# A minibinder at the strand edge of CD160

The surface in question lies on the Ig-like V-type domain of human CD160. It comprises the domain's C-terminal strand, a neighbouring stretch near the N-terminus and the adjoining loops.

Target sequence: GCINITSSASQEGTRLNLICTVWHKKEEAEGFVVFLCKDRSGDCSPETSLKQLRLKRDPGIDGVGEISSQLMFTISQVTPLHSGTYQCCARSQKSGIRLQGHFFSILFT

The starting minibinder, 65 residues long: MKRRIRRLLRRKGPYYIMVESPSEREIRELRDIAKDYFTARGIEHRIEVRKTKNGSWILIVERLQ

Backbone model:
Amino acid sequence: GCINITSSASQEGTRLNLICTVWHKKEEAEGFVVFLCKDRSGDCSPETSLKQLRLKRDPGIDGVGEISSQLMFTISQVTPLHSGTYQCCARSQKSGIRLQGHFFSILFT
Amino acid sequence: MKRRIRRLLRRKGPYYIMVESPSEREIRELRDIAKDYFTARGIEHRIEVRKTKNGSWILIVERLQ
């Protein structure tokens, strides 16, 4: 497809960052809204209320024609209640089609 | 925790799992469960164990397909 989404996590003390990385062609950057969902298998629902920060865009490798952007969703004080399965998703504003990233699961003891 | 990770491993891939625990022993056991699961099934994967600055342990499990 035109948009590829992967996900990762990083932890800084009690702060957990859930990162959606979106790859797309330069001419296809418009018309999609990216969001993060929790605990719905394959459904992109419900959307989380986590604070979102757009990270610096990576222009990619010369000659490839794809760029990446990272969106970071932050949990300031992570607790075991934040354990669960998350999914980065995108919705086309033109067609309403949803694109689904891979599931990632976070488990805290 | 073993039951939880086994449930997550059975899902259709690809996926990413992160587990944090203060127990190195628990993390090593979960790593072994994931490794055995993927190896027995010929599933492409990556597994990493890290110690955090705070002294806890993190297991990262990626199913690549």
């Amino acid at each position: 497809g035109c948009i590829n989404i992967t996900s990762s996590a990083s932890q800084e003390g009690t702060r957990l960052n859930l990162i959606c990385t979106v790859w797309h062609k330069k001419e296809e950057a418009e018309g999609f809204v990216v969001f993060l969902c929790k605990d719905r298998s394959g459904d992109c629902s419900p959307e989380t209320s986590l604070k979102q920060l757009r990270l610096k865009r990576d222009p990619g490798i010369d000659g490839v024609g794809e760029i990446s952007s990272q969106l970071m969703f932050t949990i300031s004080q992570v607790t075991p209640l934040h354990s669960g399965t998350y999914q980065c998703c995108a919705r086309s504003q033109k067609s309403g089609i949803r694109l689904q990233g891979h599931f990632f699961s976070i488990l805290f003891t | 925790m073993k039951r939880r990770i086994r449930r997550l491993l059975r899902r259709k891939g690809p996926y990413y799992i992160m587990v944090e625990s203060p127990s190195e022993r628990e993390i090593r056991e979960l790593r072994d469960i994931a490794k055995d699961y993927f190896t027995a099934r010929g599933i492409e994967h990556r597994i990493e164990v890290r110690k955090t600055k705070n002294g806890s342990w993190i297991l990262i499990v990626e199913r690549l397909q």

All structures and binding effects described here come from computational prediction, not measurement. Each trial modified the working design, meaning the best variant up to that point, and was compared with it.

## Trial 1: M18I

M18I changed a methionine in the binder's first strand, whose partners were unknown because the starting design could not be placed reliably on CD160. The modelled interface became less stable. The variant could not be placed either, leaving no structural explanation.

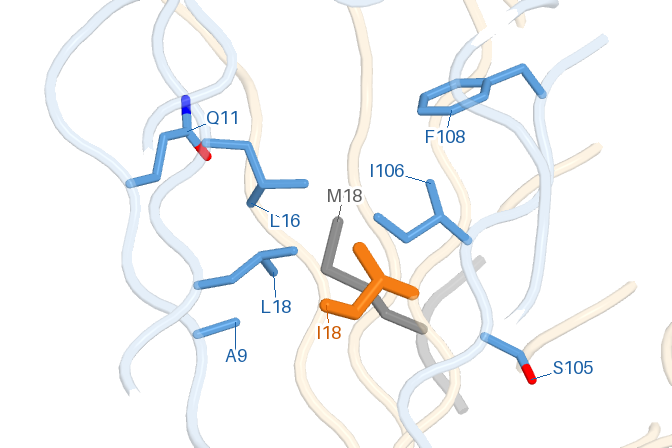
M18I near target Leu16, Ile106 and Phe108, with the old side chain gray, the new one orange and target residues blue. The close-ups each come from a single predicted structure, whose polar contacts are dashed; the text counts only contacts that most of the models share.

## Trial 2: I17H

I17H replaced the adjacent isoleucine, whose contacts were equally uncertain. Predicted affinity fell. Histidine is more polar and less strand-favoring than isoleucine, but with the binding geometry still unresolved, that explanation is a guess.

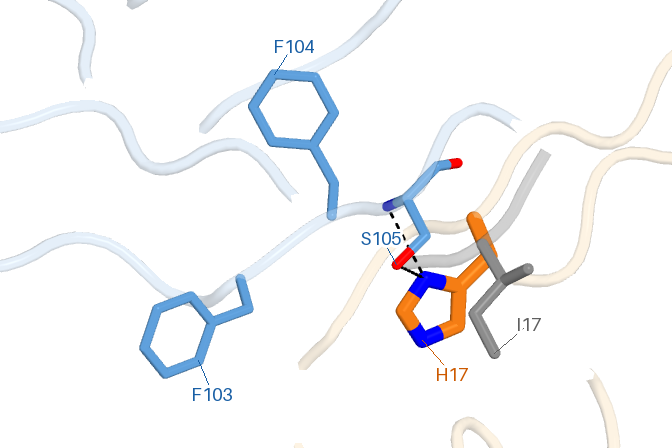
I17H beside target Phe103, Phe104 and Ser105.

## Trial 3: E20I

Farther along the strand, E20I exchanged a glutamate with no assignable partners for isoleucine. This made for a far better predicted binder, which became the working design. A defined complex emerged, with Ile20 hydrogen-bonded backbone to backbone with target Leu107 and Thr109 and resting against Phe108. Replacing a charge with a strand-favoring hydrocarbon probably let the binder pair along this greasy edge.

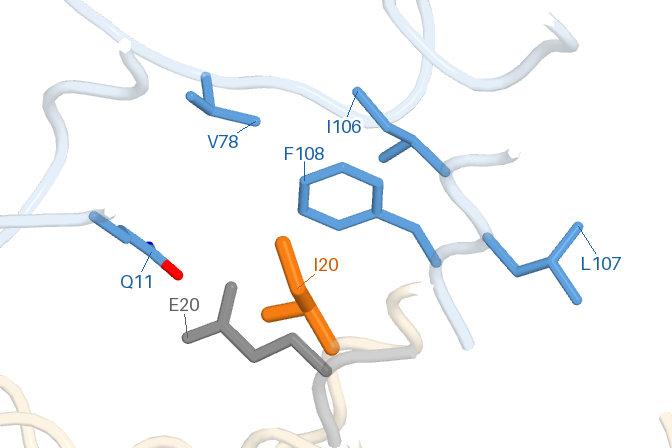
E20I among target Val78, Ile106, Leu107 and Phe108.

## Trial 4: R11Y and Y15F

R11Y replaced a loop arginine that grazed target Thr85, Phe103 and Ser105, while Y15F removed the hydroxyl from a first-strand tyrosine that just reached Phe103. Computed affinity stayed about level, and neither was kept. Tyr11 hydrogen-bonded to target His102, and both new rings met Phe103, but the extra aromatic contact brought no evident net benefit.

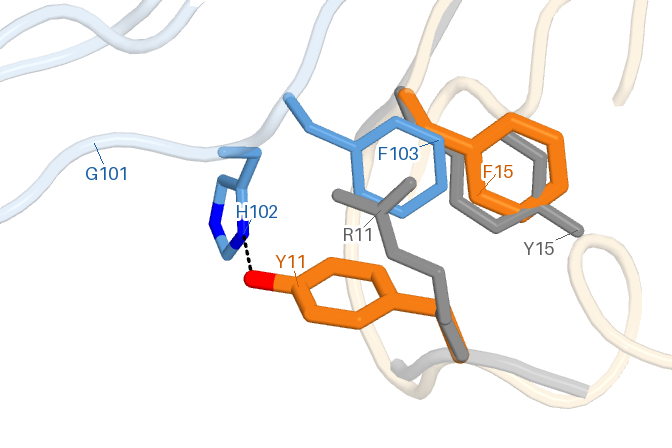
R11Y and Y15F near target His102 and Phe103, with the old binder superimposed on the new pose.

## Trial 5: S21T

S21T added a methyl group to a first-strand serine that touched and hydrogen-bonded to target Thr109. With it installed, the binder was predicted to be inferior. Thr21 kept the hydrogen bond, but binder Glu26 lost its own to Thr109, and binder Met18 left target Leu16. The branched side chain may have nudged the strand out of position.

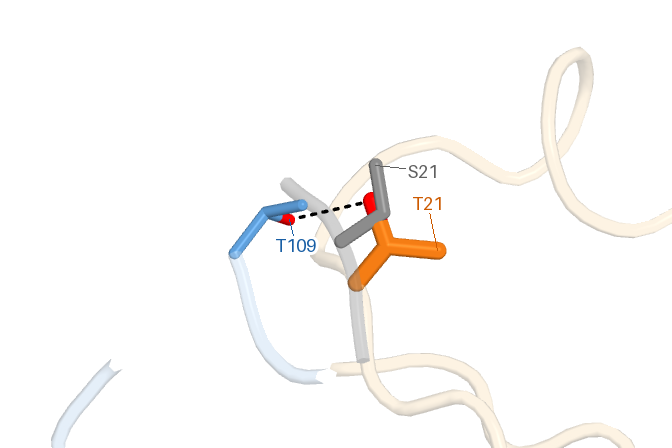
S21T beside target Thr109.

## Trial 6: Y16K and I20L

Y16K replaced a first-strand tyrosine that lay against target Ala9 and Phe104 and paired with the backbone of Phe103 and Ser105; I20L reshaped the side chain on target Phe108. The variant was expected to bind about as avidly as the working design and was set aside. Both positions retained their backbone pairing, Lys16 hydrogen-bonded to target Ser7, and Leu20 touched target Leu16 and Phe108. Another aliphatic residue therefore seemed acceptable at position 20.

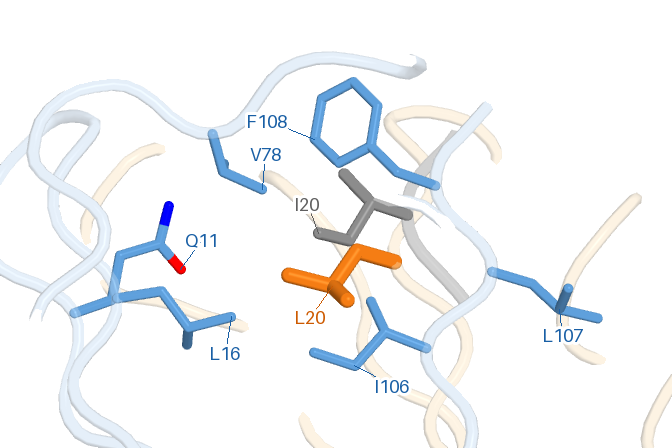
I20L among target Leu16, Leu107 and Phe108.

## Trial 7: E26L

In the binder's second helix, E26L removed a glutamate that leaned on target Thr109 and hydrogen-bonded to it. The modelled interface was about as stable as before, so the working design stood. Leu26 only brushed Thr109, suggesting that the hydrogen bond had been worth little.

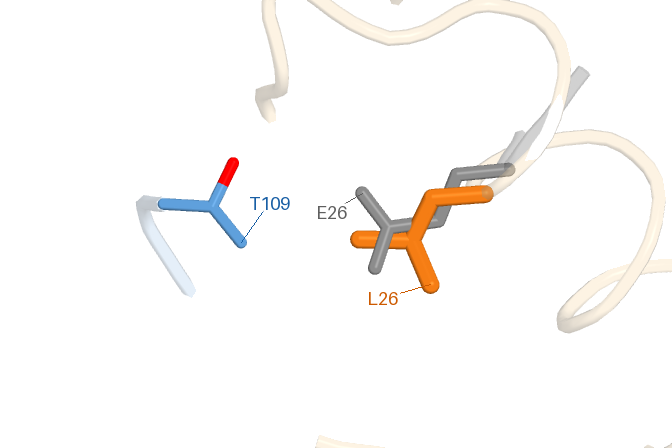
E26L near target Thr109.

## Trial 8: P22E

P22E replaced a loop proline in marginal contact with target Thr109. Predicted affinity hardly moved, and proline stayed. Glu22 was just as peripheral, probably leaving its charge in solvent.

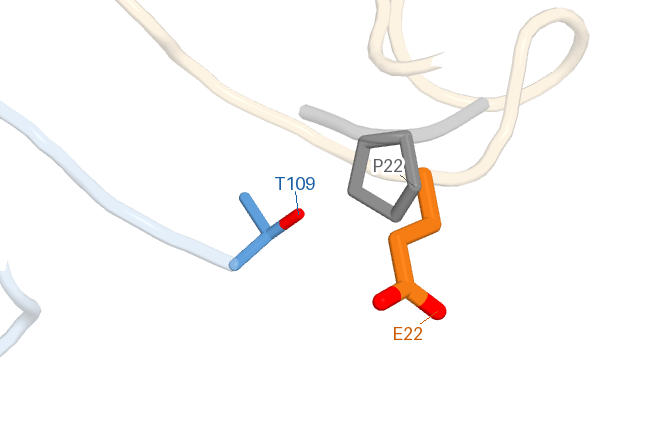
P22E near target Thr109.

## Trial 9: I20Q

I20Q put a polar amide where isoleucine met target Phe108. It made for a worse binder in the prediction. Gln20 still touched Phe108 and paired with target Leu107 and Thr109, so the likely cost was in stripping water from a polar group at a hydrophobic site.

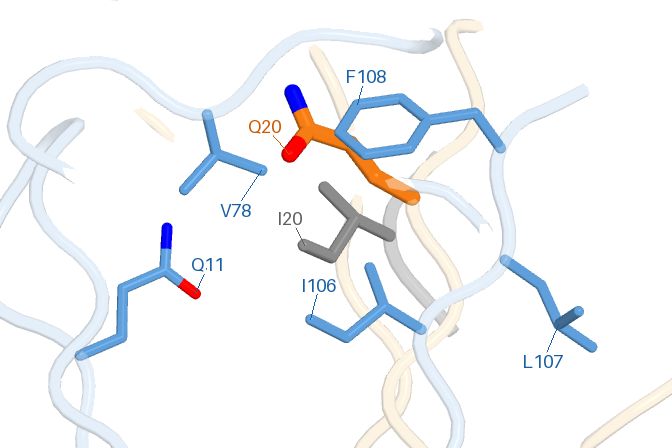
I20Q beside target Leu107 and Phe108.

## Trial 10: R11E and Y16I

R11E reversed the charge of the loop residue skimming target Thr85, Phe103 and Ser105, and Y16I replaced the ring lying on target Ala9 and Phe104. Computed affinity decreased. Yet Glu11 formed a salt bridge with target Arg40, while Ile16 kept its backbone pairing and contacted target Ile5 and Phe104. These contacts did not explain the loss, and neither substitution could be blamed separately.

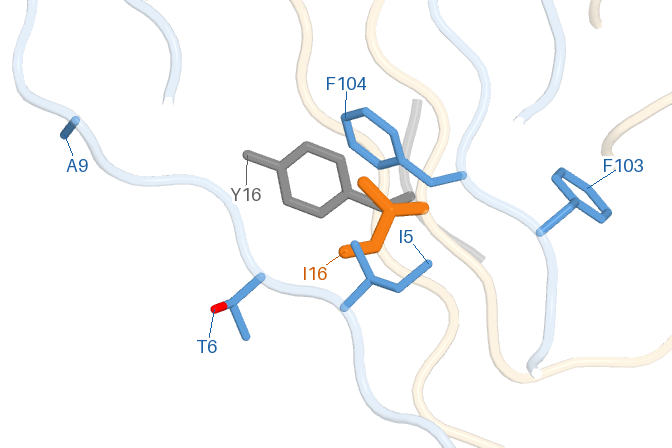
Y16I among target Ile5, Ala9 and Phe104.

## Trial 11: Y16T and E26L

Y16T shortened the side chain on target Ala9 and Phe104, while E26L again removed the glutamate bonded to target Thr109. With both installed, the binder was predicted to be superior, and both were carried forward. Thr16 preserved the backbone pairing and Phe104 contact, Leu26 met Thr109, and binder Tyr15 settled onto target Phe103. Since E26L alone had been neutral, Y16T probably mattered, by itself or in combination. A compact, polar, strand-favoring residue may fit best here.

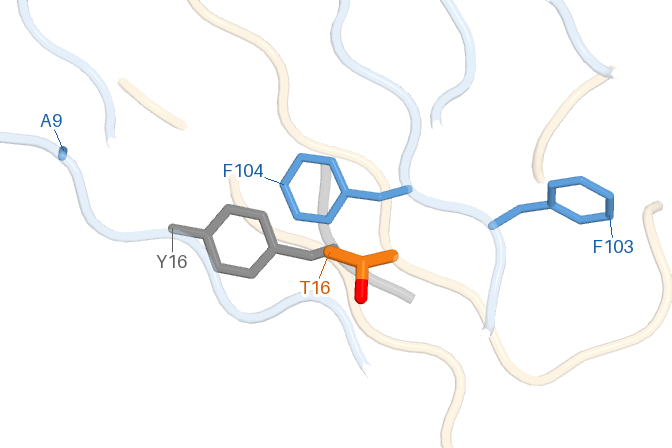
Y16T beside target Ala9, Phe103 and Phe104.

## Trial 12: P14N and I20S

P14N replaced a loop proline resting on target His102, and I20S shrank the side chain on target Phe108. This variant was expected to bind less avidly than the working design. Both contacts survived, and Ser20 added a hydrogen bond to target Gln11. Lost hydrophobic bulk would fit the other results at position 20, although a looser loop could also have contributed.

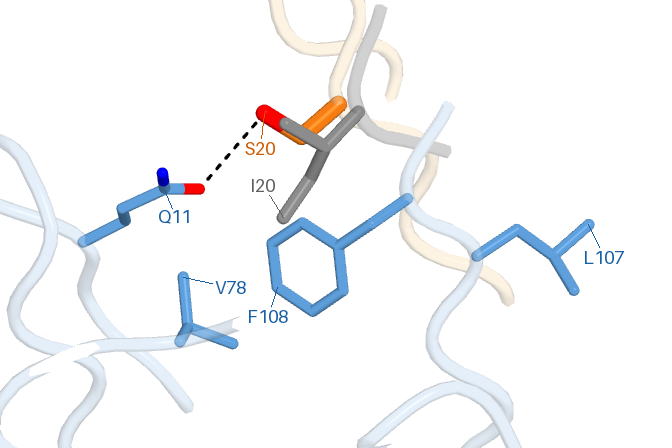
I20S near target Gln11, Leu107 and Phe108.

## Trial 13: R50W

R50W replaced a second-strand arginine that had no persistent contact with CD160. The modelled interface became more stable, and the substitution was kept. Trp50 found no lasting partner either, but nearby binder Thr52 now touched target Gly13. The effect may have been indirect, through the seating of the second strand.

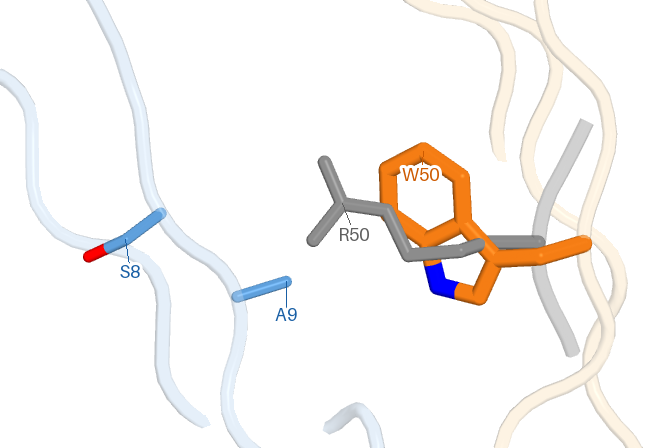
R50W with target Ser8 and Ala9.

## Trial 14: M1G and V19L

M1G deleted the N-terminal side chain lying across target Leu107 and Thr109, while V19L enlarged a first-strand valine also touching Leu107. Predicted affinity fell sharply. Leu19 still met Leu107, but Gly1 only grazed Thr109, and binder Leu8, Arg11 and Tyr15 lost their respective contacts with target Leu107, Ser105 and Phe103. Either substitution, or both, may have disrupted the hydrophobic cluster around Leu107.

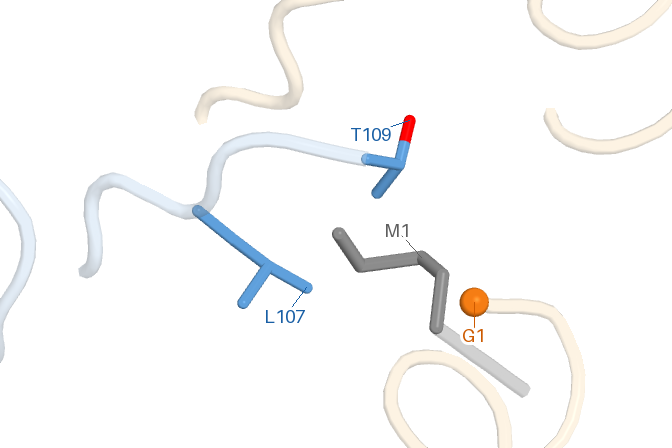
M1G beside target Leu107 and Thr109.

## Trial 15: T16L and M18L

T16L and M18L altered two backbone-paired strand residues that both touched target Phe104, with Met18 also reaching target Leu16. They made for a far worse predicted binder. The binder shifted: its Leu16 lost the backbone bonds to target Phe103 and Ser105, and its Leu18 moved onto target Ala9 and Ile106. The leucines presumably fitted poorly in the original arrangement, though their effects could not be separated.

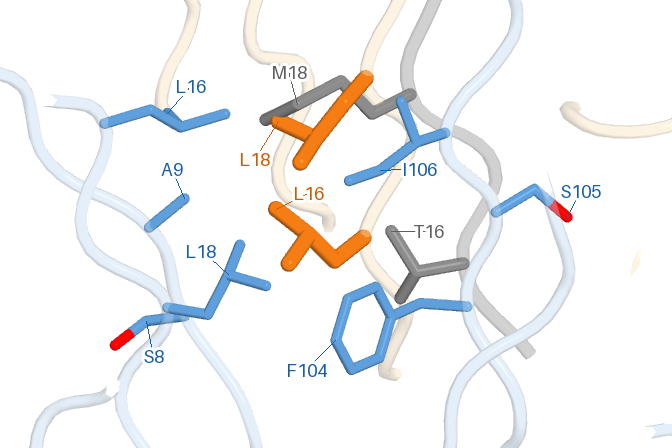
T16L and M18L among target Ala9, Leu16, Phe104 and Ile106.

## Trial 16: S21H

S21H replaced the serine hydrogen-bonded to target Thr109. Computed affinity stayed roughly put, and serine was retained. His21 scarcely reached Thr109, and binder Ile20 lost its backbone bonds to that residue, suggesting that this end of the pairing could fray at little cost.

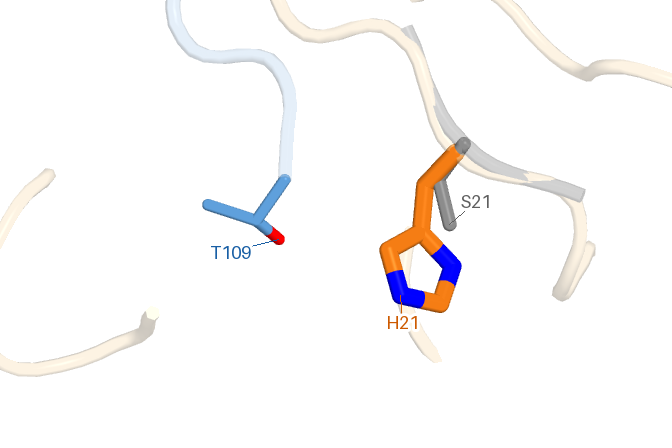
S21H beside target Thr109.

## What CD160 asks of a binder

The best design came from trial 13. It carried Y16T, E20I, E26L and R50W and was predicted to bind far better than the start, with moderate confidence in the modelled interface.

Final sequence: MKRRIRRLLRRKGPYTIMVISPSERLIRELRDIAKDYFTARGIEHRIEVWKTKNGSWILIVERLQ

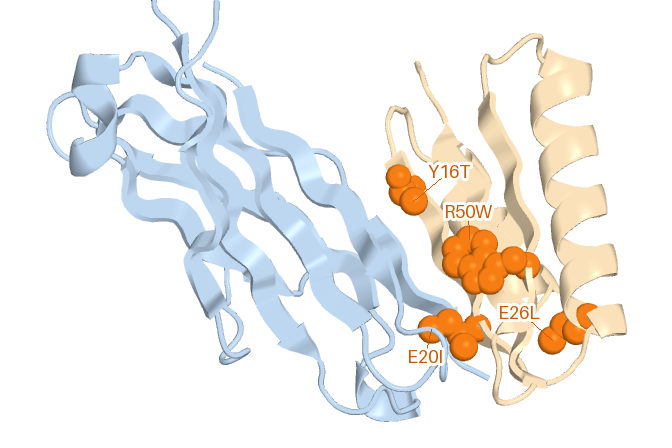
The final complex, with CD160 pale blue, the binder pale orange and side chains that differ from the start as orange spheres.

The predictions favor a binder strand that pairs through positions 16, 18 and 20 with target Phe103, Ser105, Leu107 and Thr109. The clearest preference is for an aliphatic side chain at 20, against target Phe108: isoleucine, or possibly leucine. Compact threonine suits position 16, and flexible methionine at 18 spans target Leu16 and Phe104.

Around this core, the favored design covers target Leu107 with Met1, Leu8 and Val19, and rests Pro14 and Tyr15 on target His102 and Phe103. Binder residues 52 to 54 hold the target loop from Gln11 to Gly13, perhaps helped by tryptophan at 50.

The predictions argue against polar or charged residues at 20, threonine at 21, paired leucines at 16 and 18, and combining glycine at 1 with leucine at 19. Extra peripheral hydrogen bonds or salt bridges appear less valuable than an intact central strand pairing with well-fitted hydrophobic side chains.